The starting design is a nanobody (VHH) modelled against a HIT family protein from Streptomyces. All the structures and changes in binding here are computed, and none has been measured. Residues are numbered sequentially along each chain, with no antibody numbering scheme.

Target: MRPGHTLVVPRREIDRWTDADGALLARCVEVAQAIGQGVRRAWDAPRAGLVIAGFEVPHLHIHVAPVWDMSDFDFTRAKPEEDQSALDDAGKKLRAALLELGYEQARDTDRG

Starting nanobody: QVQLVESGGGLVQPGGSLRLSCAASGIISIIFGMGWYRQAPGKQRELVARSEVGGSTNYADSVKGRFTISRDNDKSTVYLQMNSLKPEDTAVYYCNIMALVSVGLGVEESWGQGTQVTVSS

Folding the sequences together gives this model.
């Protein structure tokens, strides 16, 4: 929704995070931590927020976003329309920040 | 939409070696983790080796010293070098990836279809 808002979604069929396998949950949280470092750097945010709600979709989604105050945790305040170009730019910013932090990028993806 | 293709499995005698490859394709921005799991008949899928976000590696105790995981980030490929193979290593080996897929889609976990490794005399 907002620029820098990133989801961590395991493919396994898990609804509630409290039911998740501990090893899977730990991996997801480590990835969320990396994303949080990235969004803080890319948006120069004082904090990264992490939210698991689970009311909209019965599948585990970990929300990570740059936050400046408590109102940034209200995802219903997302802009009514997001420009696809702005979303693409946000993704490029996040990727660049993650690369600067030392996370590796796949260089040689199969050409589909 | 990440696709994973394992290769390198087959039949080998005890004490032999195999090298498994897993090539990832599709829209991938950042790879956070790649690894190998295995499932023998009648058993649950278990971790074999994983290269985690941040660069650390994690091996099952049963394979430490015999198996080595490595990555080729230029080719979006993870490898498992399996040495000193034993009959108890017989299983279907699965590749797993956790990656930032594309802008706005987030981070997803994906699995390959598996490759059979059989160790018998």
């Amino acid at each position: 929704m907002r620029p820098g808002h990133t989801l961590v979604v395991p493919r396994r069929e898990i609804d509630r995070w409290t039911d998740a396998d501990g090893a899977l949950l730990a991996r997801c949280v480590e990835v969320a931590q990396a994303i949080g470092q990235g969004v803080r750097r890319a948006w120069d945010a004082p904090r990264a927020g992490l939210v698991i709600a689970g009311f909209e979709v019965p599948h585990l989604h970990i929300h990570v976003a740059p936050v400046w105050d408590m109102s940034d945790f209200d995802f219903t305040r997302a802009k009514p329309e997001e420009d696809q170009s702005a979303l693409d730019d946000a993704g490029k910013k996040l990727r660049a920040a993650l690369l600067e932090l030392g996370y590796e990028q796949a260089r040689d993806t199969d050409r589909g | 939409q990440v696709q994973l293709v394992e290769s390198g499995g087959g039949l080998v005698q005890p004490g032999g070696s195999l090298r498994l490859s897993c090539a990832a394709s599709g829209i991938i921005s950042i790879i956070f983790g790649m690894g190998w799991y295995r499932q023998a008949p009648g058993k649950q899928r278990e971790l074999v080796a994983r290269s985690e976000v941040g660069g650390s590696t994690n091996y099952a105790d049963s394979v430490k010293g015999r198996f080595t995981i490595s990555r080729d980030n230029d080719k979006s490929t993870v490898y498992l070098q399996m040495n000193s193979l034993k009959p108890e290593d017989t299983a279907v080996y699965y590749c797993n990836i956790m990656a930032l897929v594309s802008v706005g889609l987030g981070v997803e976990e994906s699995w390959g279809q598996g490759t059979q490794v059989t160790v018998s005399s």

The nanobody's CDR3 runs alongside a target strand, where its V107 makes backbone hydrogen bonds with the target's L7 and V9. In CDR1, I30 and F32 rest on helical target residues, including V31, A34, I35 and L98. The nanobody's E109 forms a salt bridge with the target's R27. Every mutation below is in the nanobody and is made on the current lead, initially this design.

## Design 1

Q: True or false: the design with V103->H and E109->Y binds less tightly than the start.

A: True, it is predicted to bind less tightly. Position 103 trades packing on the target's G91 for a backbone hydrogen bond to Q84. Tyrosine at 109 lies against the target's V9, P10, R11 and L24 but cannot keep the salt bridge with R27. The pose shifts and the nanobody's E52 takes over that bridge, so lost charge pairing is at most a partial explanation.

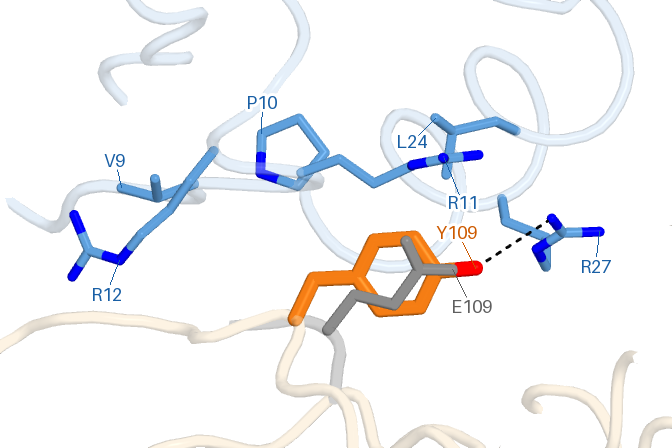
E109->Y near the target's V9, P10, R11 and R27, with the old side chain gray, the new one orange and target residues blue. Each close-up shows one of several predicted models, with close polar atoms joined by dashes; only those that persist from model to model count as bonds in the text.

## Design 2

Q: Would S29->M with S110->A bind better or worse than the current lead?

A: Far worse, by prediction, and no reliable pose emerges. Serine 29 only grazes the target's R95 and A106, and serine 110 its R11. Such faint contacts do not explain so large a drop.

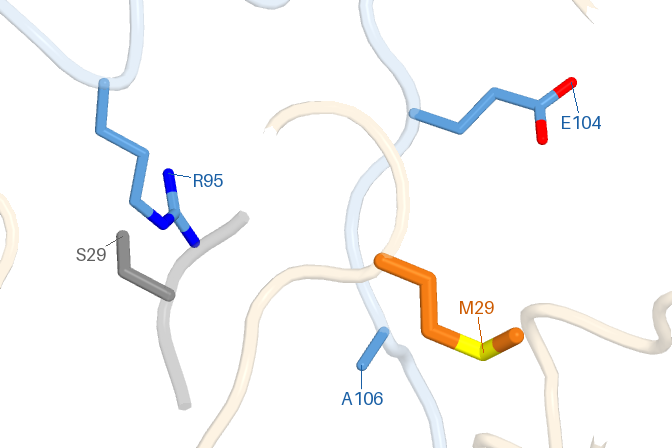
S29->M, laid onto the earlier design's pose, near the target's R95, E104 and A106.

## Design 3

Q: Do V53->A and L100->V weaken or strengthen the grip?

A: They weaken the modelled grip, and the pose becomes uncertain. In CDR2, V53 rests on the target's E30 and Y103, while L100 in CDR3 brushes its T6 and L98. Both replacements are smaller and may leave gaps.

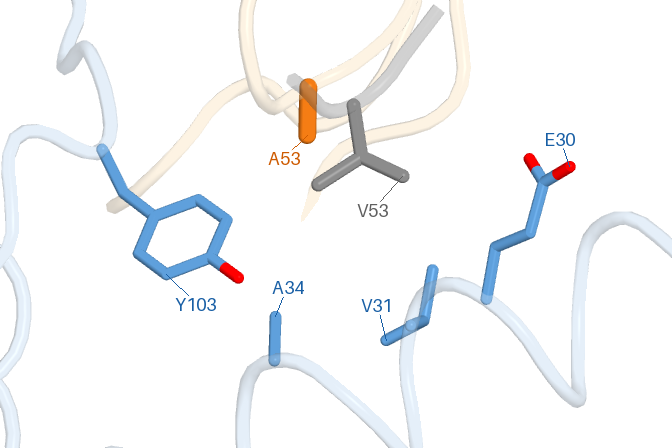
V53->A near the target's E30, V31, A34 and Y103.

## Design 4

Q: Is S29->T with I31->V predicted to be an improvement?

A: Yes, and it becomes the current lead. Threonine keeps serine's hydroxyl and adds a methyl group, and position 29 now packs against the target's G91. The nanobody's position 31 stays peripheral, while its I30 gains the target's L94. A snugger CDR1 against this helix may outweigh the packing lost by the nanobody's V103 and V107.

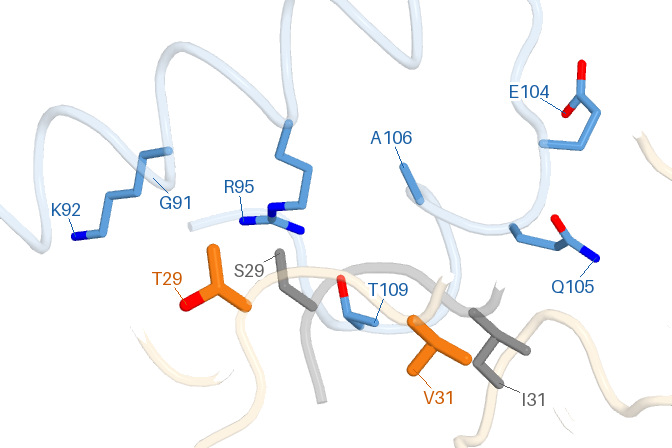
S29->T and I31->V near the target's G91, R95, Q105 and A106.

## Design 5

Q: With G106->P and V107->A, does the nanobody hold on as well as before?

A: No, its predicted hold is far weaker, with no dependable pose. G106 hardly meets the target's L7, but V107 pairs with the target strand and rests on V8 and V31. Proline may distort the backbone needed for that pairing, and alanine offers less packing surface.

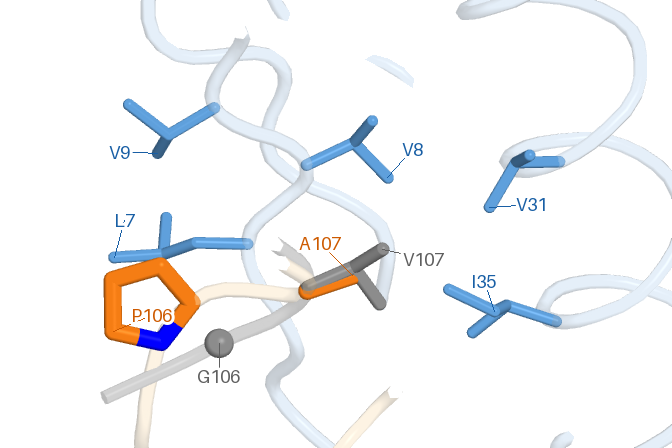
V107->A and G106->P near the target's L7, V8, V9 and V31.

## Design 6

Q: Does binding get worse or better with V53->I, L105->H and G106->R?

A: Better, the prediction says, and all three carry forward. L105 had no lasting contact, but histidine here pairs its backbone with the target's L7, hydrogen-bonds to the backbone of H5 and touches M1. The new arginine packs on L7 too, so a longer hold on the strand is a plausible benefit. The pose shifts, with I53 keeping the target's Y103 but not E30, and framework R71 bonding to the target's Q105.

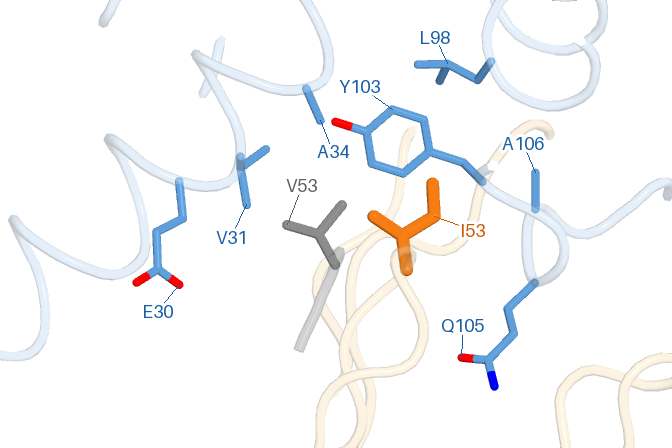
V53->I near the target's E30, Y103, Q105 and A106.

## Design 7

Q: True or false: I28->V with L100->I binds less tightly than the current lead.

A: True, predicted binding falls. Position 28 makes no stable contact either way, and position 100 loses its light touch on the target's T6, G91 and L94. These small changes leave the cause unclear.

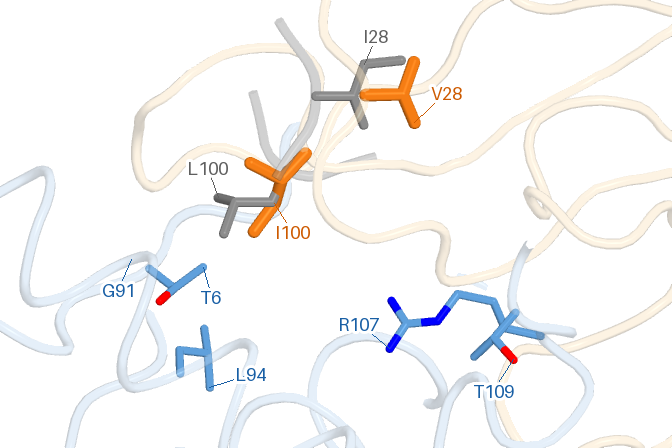
L100->I and I28->V with the target's T6, G91, L94 and T109.

## Design 8

Q: Would R50->G, G104->P and E108->R bind better or worse?

A: Far worse in the model, which cannot place the nanobody with confidence. R50 sits against the target's R27, so glycine removes a like-charge pairing but also its packing. G104 and E108 only skim the target's Q84 and V9, respectively. Stiffening CDR3 or reversing its charge at 108 could also be responsible.

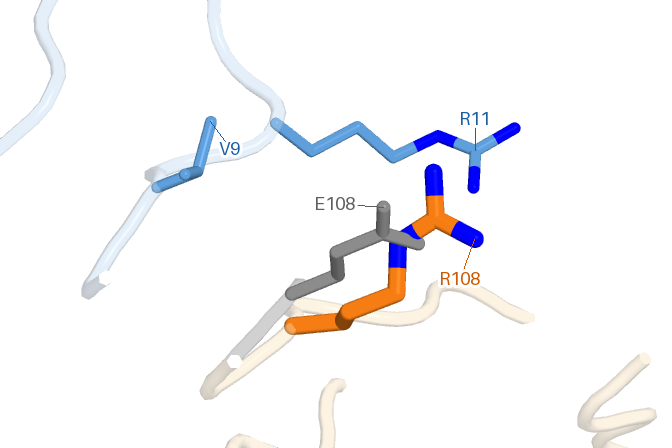
E108->R near the target's V9 and R11.

## Design 9

Q: Do R106->V and V107->M weaken or strengthen the grip?

A: They are predicted to weaken it greatly. Valine at 106 makes only glancing contact with the target's L7, where arginine packed. Methionine at 107 reaches the target's V8 and V31 but loses the backbone bond with V9. Extra hydrophobic bulk seems not to compensate for looser strand pairing.

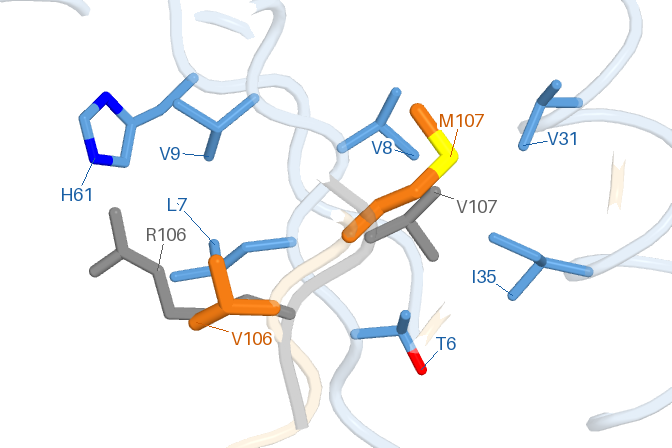
V107->M and R106->V near the target's L7, V8, V9 and V31.

## Design 10

Q: Is S102->G with V107->G an improvement on the current lead?

A: No, it is a predicted step backward. Glycine at 107 keeps both backbone bonds to the strand but has no side chain to lay on the target's V8. Position 102 loses its backbone bond to the target's Q84, and R71 lets go of the target's Q105. Strand pairing alone appears insufficient, and two glycines may also loosen the loop.

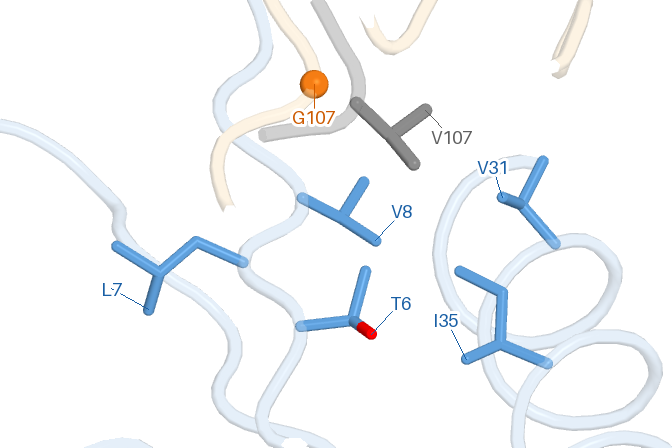
V107->G near the target's L7, V8, V31 and I35.

## Design 11

Q: With F32->I and R106->V, does the nanobody hold on as well?

A: No, the computed hold is far weaker. Phenylalanine spans the target's V31, A34, I35 and L98, whereas isoleucine reaches only V31, suggesting this hydrophobic patch needs a broad side chain. Valine at 106 packs on the target's L7 and V9. However, R106->V also appears in design 9, so F32->I cannot take all the blame.

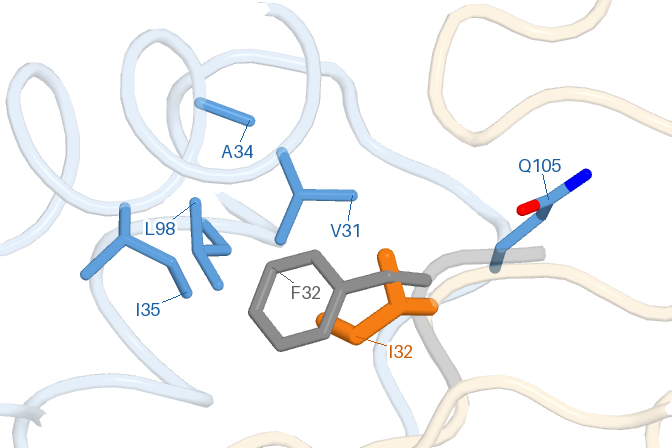
F32->I near the target's V31, A34, I35 and L98.

## Design 12

Q: Does binding get worse or better with M98->F and G104->S?

A: Better, as modelled, making this the current lead. Methionine packed only on the target's V31, while the phenylalanine ring covers V8, R27, C28 and V31, bridging strand and helix and taking over V8 from the nanobody's V107. Serine 104 merely brushes the target's L87, and R106 gains a hydrogen bond to the target's H61. The ring is the likelier contributor, though it is not tested alone.

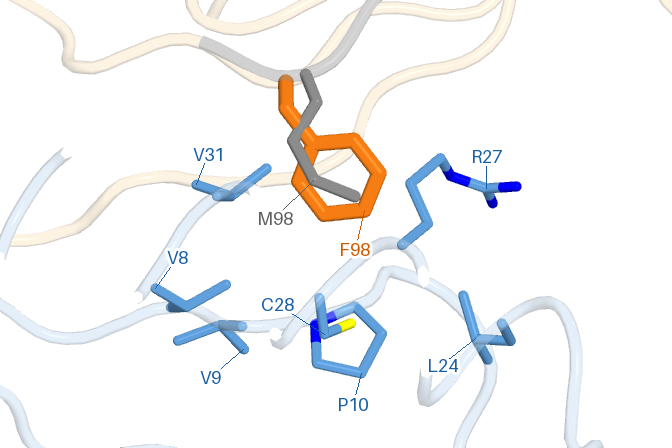
M98->F near the target's V8, R27, C28 and V31.

## Design 13

Q: True or false: T29->S with F98->L binds less tightly than the current lead.

A: True, the prediction is for weaker binding. Serine gives up threonine's packing on the target's G91 and R95, plus a backbone bond to R95. Leucine retains only a faint touch on the target's V31. Both smaller side chains appear to underfill their sites.

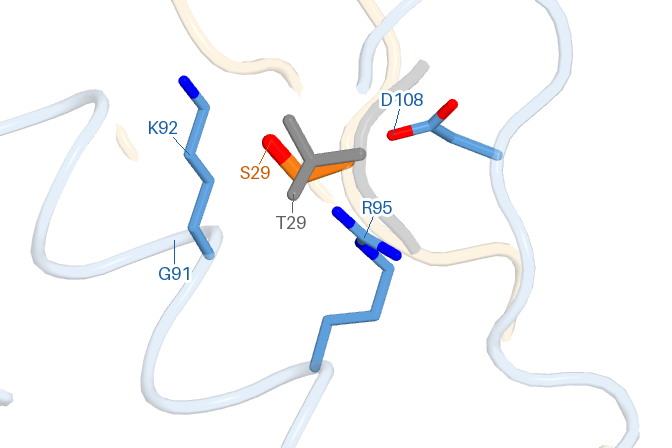
T29->S near the target's G91, K92, R95 and D108.

## Design 14

Q: Would I28->R with E109->M bind better or worse?

A: Far worse, by prediction. Arginine 28 leaves the target's T109 for a salt bridge with D108. Methionine at 109 keeps the backbone pairing with the target's V9 but loses glutamate's salt bridge to R27 and hydrogen bond to the R11 backbone. The pose shifts, and T29 and I30 lose some of their helix contacts. As in design 1, a neutral replacement may suit this arginine-rich spot poorly.

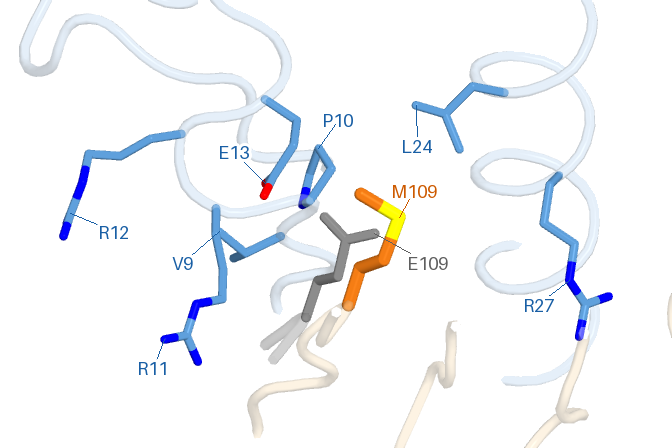
E109->M near the target's V9, P10, R11 and R27.

## Design 15

Q: Do F98->Y and V103->G weaken or strengthen the grip?

A: They strengthen the predicted grip, and both are kept. Tyrosine preserves the ring's contacts with the target's V8, R27 and V31 and exchanges C28 for P10. Glycine at 103 sheds valine's packing on the target's Q84 and D88, perhaps easing a greasy group away from polar neighbours. T29 also gains the target's K92.

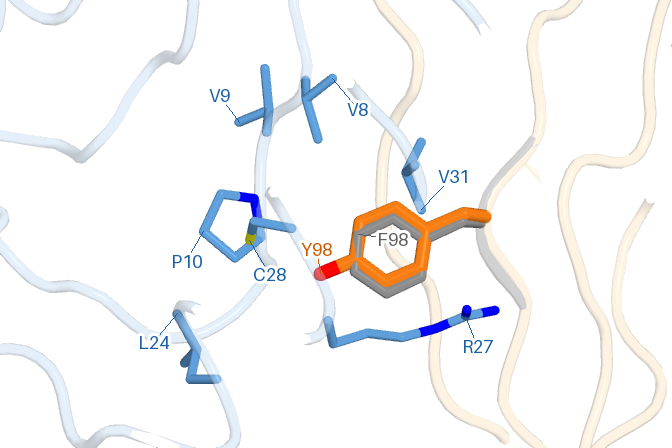
F98->Y near the target's V8, P10, R27 and V31.

## Design 16

Q: Is the design with G33->N, S102->R and G103->A an improvement?

A: No, it is predicted to be a large step backward. Serine 102 hydrogen-bonds to the target's D88, but arginine finds no steady partner despite its complementary charge. Alanine 103 gains a backbone bond to the target's Q84, and asparagine 33 only grazes the target's R27, E30 and V31. The pose shifts and the salt bridge to R27 passes from the nanobody's E52 to E109. These positions may have little room for larger residues.

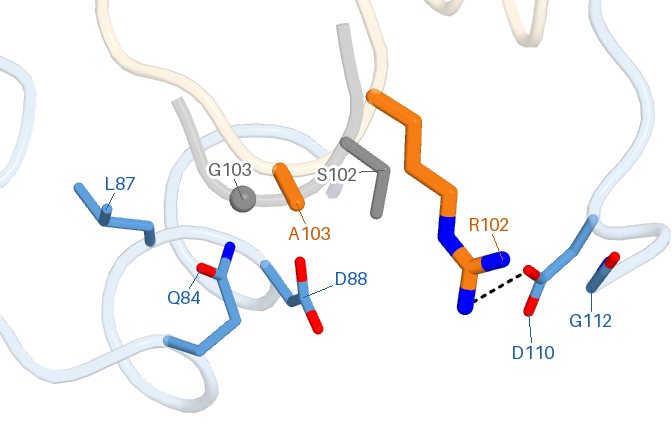
G103->A and S102->R near the target's Q84, L87 and D88.

## What this target wants

Design 15 is the best overall, with a confidently modelled interface and far better predicted binding than the start. It carries S29->T, I31->V, V53->I, M98->Y, V103->G, G104->S, L105->H and G106->R.

Final nanobody: QVQLVESGGGLVQPGGSLRLSCAASGIITIVFGMGWYRQAPGKQRELVARSEIGGSTNYADSVKGRFTISRDNDKSTVYLQMNSLKPEDTAVYYCNIYALVSGSHRVEESWGQGTQVTVSS

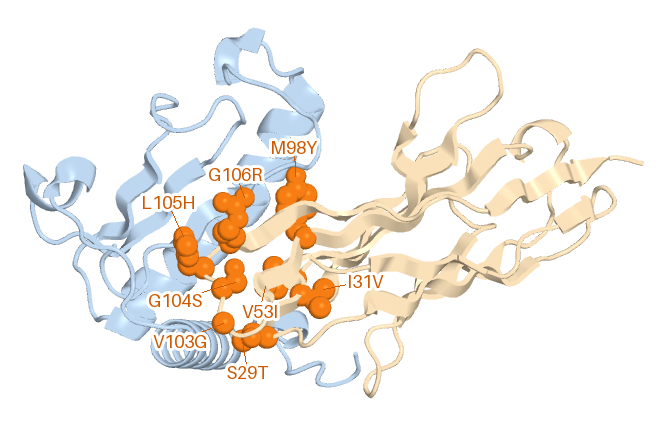
The final complex, with the target pale blue, the nanobody pale orange and side chains that differ from the start as orange spheres.

Mutations always came in groups, so preferences at single positions are inferences. The predictions favor a CDR3 that pairs with the target's L7 to V9 strand through H105, V107 and E109. They favor arginine at 106, compact valine at 107 and glutamate at 109, beside the target's R11. An aromatic ring at nanobody position 98 fills the space between strand and helix, and small residues suit 102 and 103.

On the helices, the predictions favor the nanobody's T29 and I30 around the target's R95, and its F32 across the hydrophobic patch. In CDR2, I53 covers the target's Y103 and E52 pairs with the target's R27. They argue against prolines in CDR3, smaller side chains at 32, 53, 98 or 107, neutral residues at 109, and trading an existing network of contacts for one new salt bridge.